Engineer: The target is a non-specific serine/threonine protein kinase from Actinomycetes: MLTDSLTPSYYYGEPDQSWGPPGAPLAPGDTLASGYRIVDHLRRGSRLDVYDVWSEQRSCRCIAKTIRPERATDERAIAWLRNEGVLLTQLTHPHLLRGYEIVRTAEPERPALITETLPGHTLSYLIAELGRLRPVDAAVLGIQLCSALHYLHGHGWVHLDVKPSNVVEIGGRAVLLDLSLVCRIGEKSSAGTFDYLSPEQARGERMSPAADVWGLGVTLYEALSGTTPWASASHRERTEGGSRHYPQRDERAAPLRTHRRLPAALSRTVDECLTPDPKSRPSIADVSAKLVAWSGMDPRSIGA

The starting minibinder is: DEHFLKMMYIESGGYDADPAYAARKILRLYRAMRDIPRYRKYAIYILKKYGRHYPEYAEVYDKVMEEES

Backbone model:
Amino acid sequence: MLTDSLTPSYYYGEPDQSWGPPGAPLAPGDTLASGYRIVDHLRRGSRLDVYDVWSEQRSCRCIAKTIRPERATDERAIAWLRNEGVLLTQLTHPHLLRGYEIVRTAEPERPALITETLPGHTLSYLIAELGRLRPVDAAVLGIQLCSALHYLHGHGWVHLDVKPSNVVEIGGRAVLLDLSLVCRIGEKSSAGTFDYLSPEQARGERMSPAADVWGLGVTLYEALSGTTPWASASHRERTEGGSRHYPQRDERAAPLRTHRRLPAALSRTVDECLTPDPKSRPSIADVSAKLVAWSGMDPRSIGA
Amino acid sequence: DEHFLKMMYIESGGYDADPAYAARKILRLYRAMRDIPRYRKYAIYILKKYGRHYPEYAEVYDKVMEEES
């Protein structure tokens, strides 16, 4: 139910309900919930606030996500946050963010999801700093993300928001963040992030694991070239009325090799992830096998 | 650093319906961290990248680029 949204109302608010004026974020030193104090406010989205908090039970910093105070009765947002919390606390994988628990805040009462704090840098930061990754580093990251996505898909879920800013790198280990946009395999969705949407997401079609192969493909394309496939397209081609032009619906991505000389096997693997027809797109297993074959970095090898 | 953590989480948000608020926070973070070249680069990267989709980010990007010159 939570991840079954066919209309991304979280972009525009509820059509048949108005919310009160924006409530102030909690301030440093405030109590979020019993055992959790605010260290700082990190981000405000359309429905959620994200905080850096101190966990008394764990004697460490954690991340807390909770509903914005003026939306405390937004049952759809509450259900989405609870679903993310169920997934992150029950799904355990070395390349997927660890969720600890859902707690209740006091005024107003609403759920708050508590997760680990990751001490690394996002892939987005690394691309900004380095320009682009070494081919072997991108391949290893790709193999690890394939592992996380395979696990998630095996539990019946599609991530829908694979992108460099949702990947944190910690000492050679990539961790995929944020399950807020997941949906069940077979459900319709148009959720995601503009540059990383698959053609089928842009059309609001039924989701399959192939949508995450696309997001992975754009992520690796950006890691290897420093740019997303359609970054050279005019950003002035926005439609009025809030509809965006999604060139991935109608245009093929430029081959990765137009941006960087790369080993052919690696560039083809990435380009194949951007196959417009989801049924013709390689599987996560296919992508992983090709990255392993090219790089020699087999996760099954003890000495690797 | 607390400023970097804020910048990281602002960017990692999926669909964000309040781009004006987010862009202003990135501007403040840029100004707080611009003496650290890698963090300055990251802030400019975010503004340029998201400015292709959100006029609020593009506006802040232009302001930052004026401050850089």

Analyst: Every structure and binding outcome here is computed rather than measured.

Engineer: My colleague thinks E11D in helix 1, with Y15H in the following loop, weakens binding. Is that true?

Analyst: No, predicted binding is stronger, and this design becomes the reference. Asp11 keeps the hydrogen bond to target Ser124 and adds one from its backbone to Ser165. Where Tyr15 only grazed the target, His15 rests against its Tyr12, Leu181 and Thr193. Either mutation could be responsible.

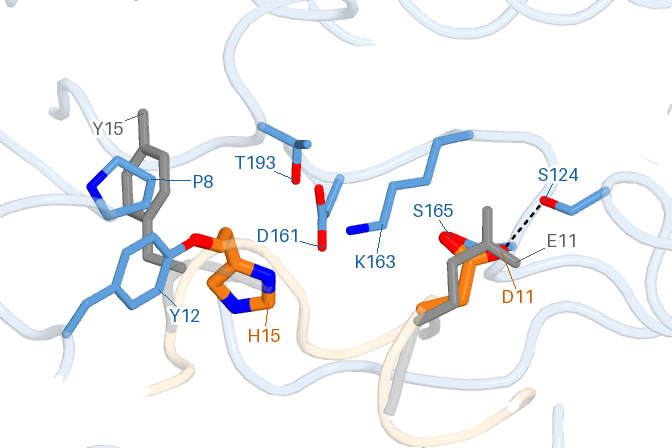
E11D and Y15H near target Ser124, Ser165 and Thr193, with old side chains gray, new ones orange and target residues blue. In every panel, a dashed line is a polar contact in that particular model; the text follows the consensus of the predictions, so the two can differ.

Engineer: Does binding survive F4Y in helix 1 intact?

Analyst: Yes, it is predicted to improve, so F4Y joins the reference. The ring still lies against target His121 and Tyr125, and the added hydroxyl probably helps by hydrogen bonding to the Thr122 backbone.

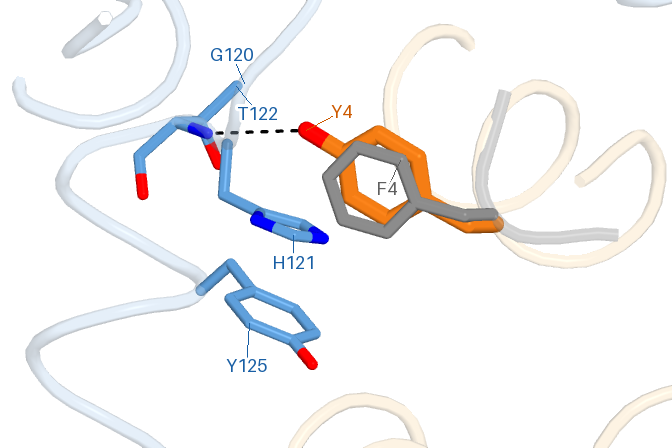
F4Y beside target His121, Thr122 and Tyr125.

Engineer: Tell me whether the loop mutations A17S and D35G together gain or lose affinity.

Analyst: They lose much predicted affinity, and the binder cannot be placed reliably. Neither original residue has much target contact, so the contacts leave this unexplained.

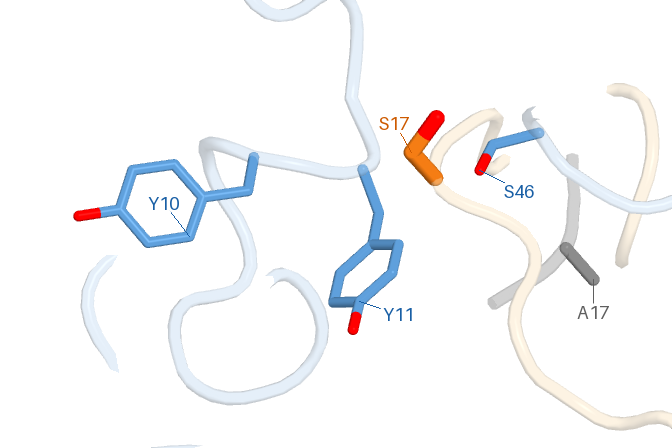
A17S, laid onto the earlier pose, near target Tyr10, Tyr11 and Ser46.

Engineer: Is my colleague right that S12L, in helix 1, binds more poorly than the reference?

Analyst: Yes, modelled binding weakens. Ser12 hydrogen bonds to target Asn166 and, through its backbone, Lys163. Leucine meets target Arg43 instead, suggesting that a bulky nonpolar group fits the original polar site poorly.

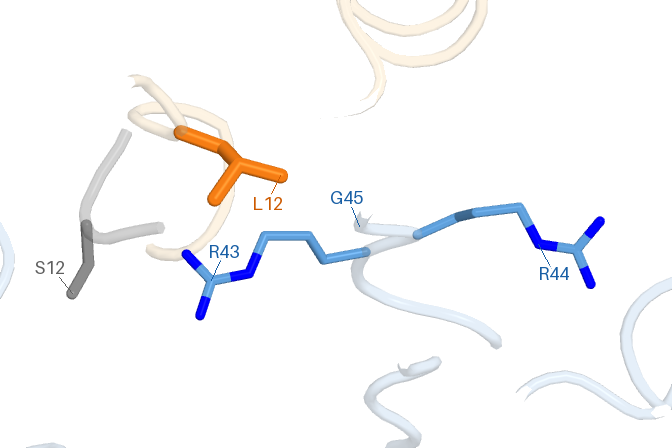
S12L near target Arg43, Arg44 and Gly45, with the old binder laid onto the new pose.

Engineer: Does binding withstand Y9H in helix 1, together with H15R?

Analyst: No, it is predicted to weaken greatly. Tyr9 covers target Leu42, Arg43, Val50 and Ile63, a largely hydrophobic patch, while the smaller histidine retains only Leu42. Arg15 loses His15's hydrogen bonds to target Lys163 and Thr193. Both losses may matter.

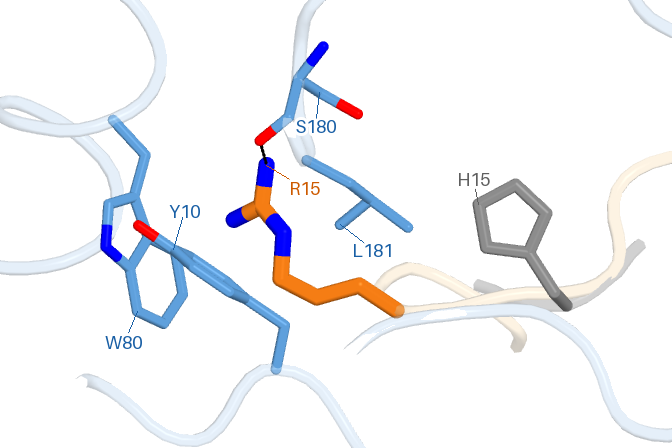
H15R near target Trp80 and Leu181, with the old binder laid onto the new pose.

Engineer: Does Y9D with H15A gain or lose affinity?

Analyst: It loses heavily in the prediction, and the pose shifts. Asp9, short and charged, gives up the hydrophobic patch. Ala15 touches target Tyr12 and Leu181, but its methyl group cannot replace histidine's hydrogen bonds.

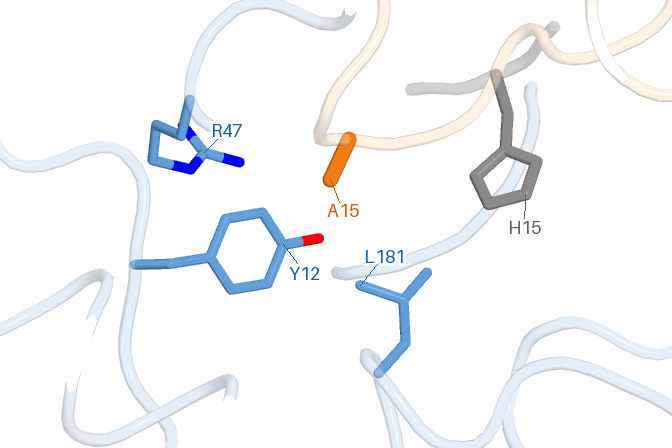
H15A near target Tyr12, Arg47 and Leu181, with the old binder laid onto the new pose.

Engineer: My colleague expects poorer binding from E56D in helix 4. Your opinion?

Analyst: Your colleague is right: predicted binding is far poorer. Neither residue holds a steady target contact. Binder Tyr4 loses its grip on target Thr122 and Tyr125, but the contacts do not show why.

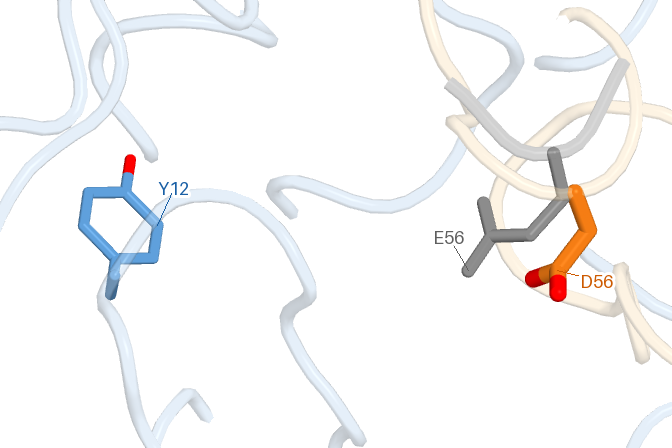
E56D with target Tyr12.

Engineer: Does binding survive D11N, paired with R52Q in helix 3?

Analyst: No, computed binding weakens sharply and the binder moves. Asn11 loses the hydrogen bonds to target Ser124 and Ser165, and Gln52 cannot keep arginine's salt bridge to target Asp195. Both mutations remove a charge, and their effects cannot be separated.

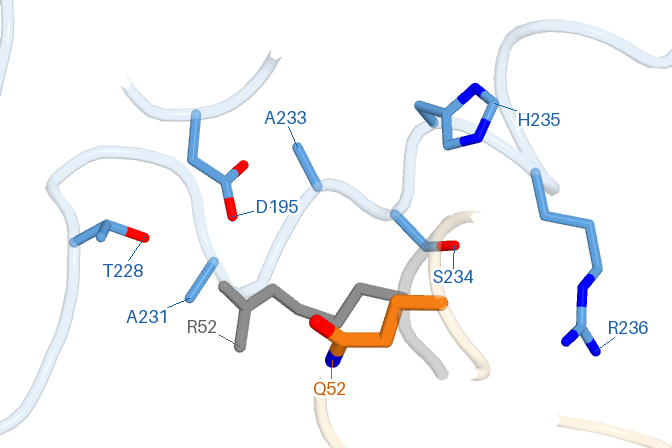
R52Q near target Asp195, Ala231 and His235.

Engineer: Tell me whether H53W, in helix 3, gains or loses affinity.

Analyst: Predicted affinity falls steeply. His53 leans on target Phe194 and hydrogen bonds to Asp195 and Arg244. Tryptophan keeps those partners and also reaches Tyr246, so local contacts do not explain the fall. Its bulk may disturb the fit elsewhere, as binder Glu2 loses its salt bridge to target Arg61.

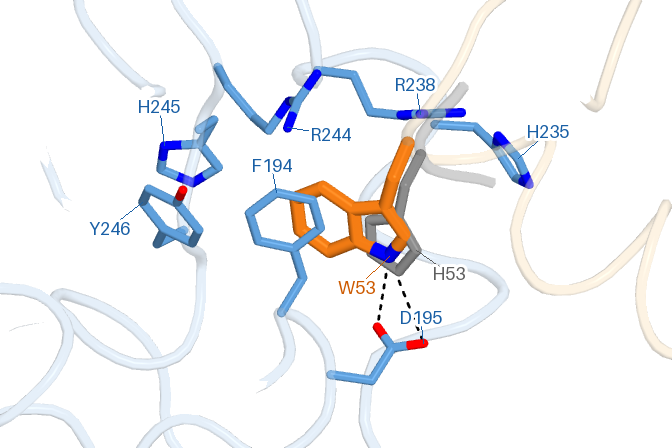
H53W among target Phe194, Asp195, Arg244 and Tyr246.

Engineer: Is it true, as my colleague thinks, that K6L in helix 1 with R52M weakens binding?

Analyst: Yes, greatly in the prediction, with a shifted pose. Leu6 has no lasting target contact, while Met52 still touches target Ala231. These uncharged side chains forfeit the salt bridges to target Asp40 and Asp195, a plausible cause.

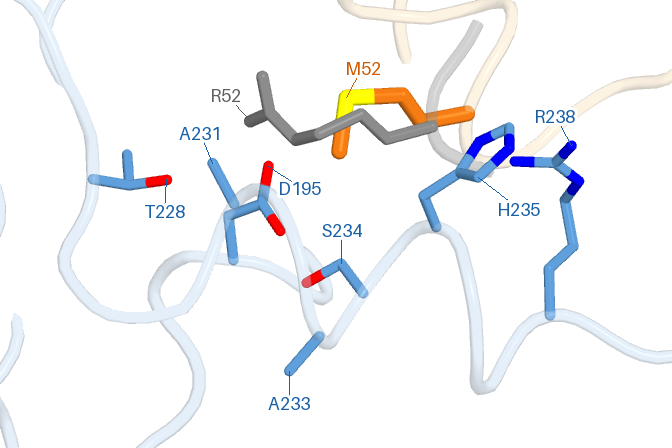
R52M near target Asp195, Ala231 and Arg238.

Engineer: Does binding stay intact with Y42R and Y45E in helix 3?

Analyst: No, it is expected to be far weaker, and no reliable pose emerges. In the reference, both tyrosines lie over target Ser124 and Ala128, with Tyr42 hydrogen bonding to target Thr122 and Tyr45 to target Glu222. Flexible, charged replacements probably cannot reproduce that fit.

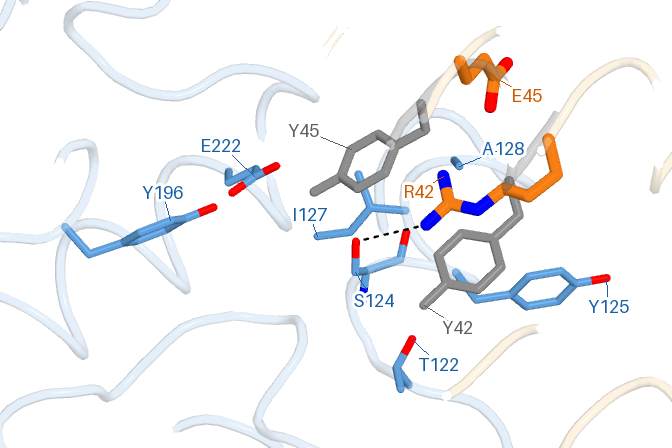
Y42R and Y45E with target Thr122, Ser124, Ala128 and Glu222.

Engineer: Does the loop mutation G14A, with R38P in helix 3, gain or lose affinity?

Analyst: It gains predicted affinity, and both mutations enter the reference. Ala14, like glycine, makes no steady target contact. Pro38 still touches target Tyr125 and Glu129, without arginine's hydrogen bond, and binder Lys49 regains target Tyr196. Either mutation might help by stiffening the backbone.

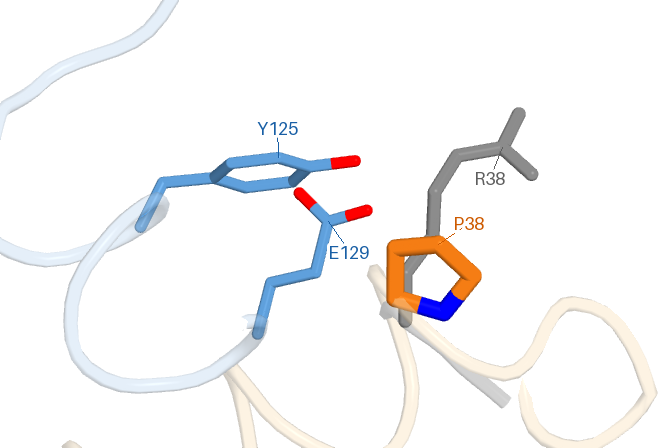
R38P beside target Tyr125 and Glu129.

Engineer: My colleague suspects that Y39S with Y42V, in helix 3, binds more poorly than this reference. Do you agree?

Analyst: Yes, modelled binding is much poorer. Ser39 lets go of target Tyr125, while Val42 keeps that contact but loses target Thr122, Ser124 and Ala128. The smaller side chains apparently cannot cover this surface.

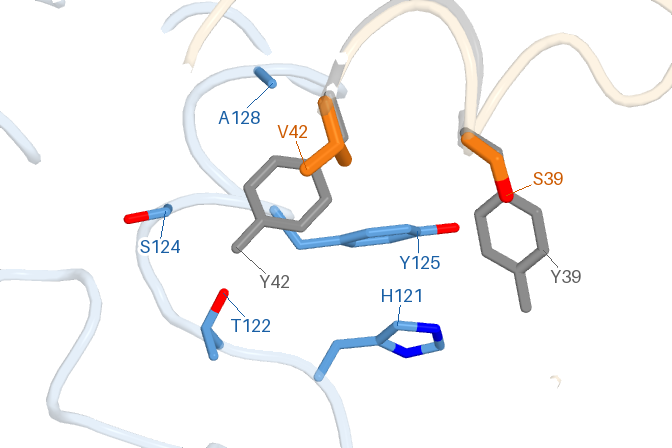
Y39S and Y42V near target Thr122, Tyr125 and Ala128.

Engineer: Does binding survive P38G?

Analyst: Yes, predicted binding is about the same, and the reference keeps proline. Glycine only brushes target Tyr125 and Glu129, suggesting that neither proline's packing nor its rigidity is essential.

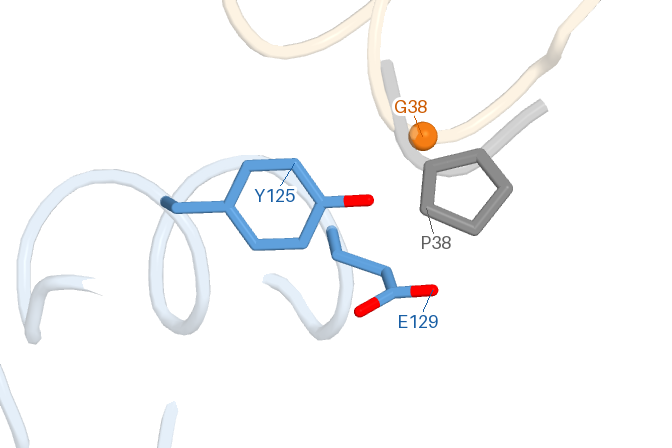
P38G beside target Tyr125 and Glu129.

Engineer: Which design is best overall?

Analyst: The one carrying F4Y, E11D, G14A, Y15H and R38P, predicted to bind far better than the start, with a confidently modelled interface: DEHYLKMMYIDSGAHDADPAYAARKILRLYRAMRDIPPYRKYAIYILKKYGRHYPEYAEVYDKVMEEES

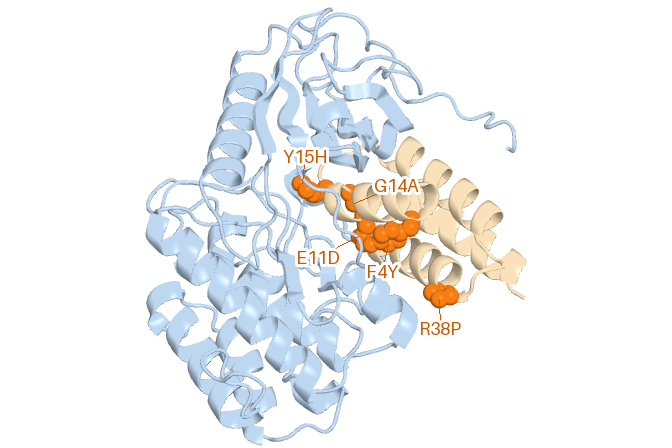
The final complex, with the target pale blue, the binder pale orange and the mutated side chains as orange spheres.

Engineer: What does this target want from a binder?

Analyst: The predictions favor aromatic side chains on helices 1 and 3: binder Tyr9 on the target's Leu42, Val50 and Ile63 patch, and binder Tyr4, Tyr39, Tyr42 and Tyr45 along the target stretch from His121 to Ala128. They also favor compact hydrogen-bonding residues at binder Asp11, Ser12, His15 and His53, and positive charges at positions 6 and 52, near target Asp40 and Asp195. Of these, only positions 4, 12 and 53 are changed alone, so the rest is less certain. Position 38 accepts proline or glycine.

The predictions argue against shrinking or charging the interface tyrosines, adding bulk at 12 or 53, and neutralizing the charges at 6, 11 and 52. Even a conservative mutation without target contact, such as E56D, can carry a large predicted cost.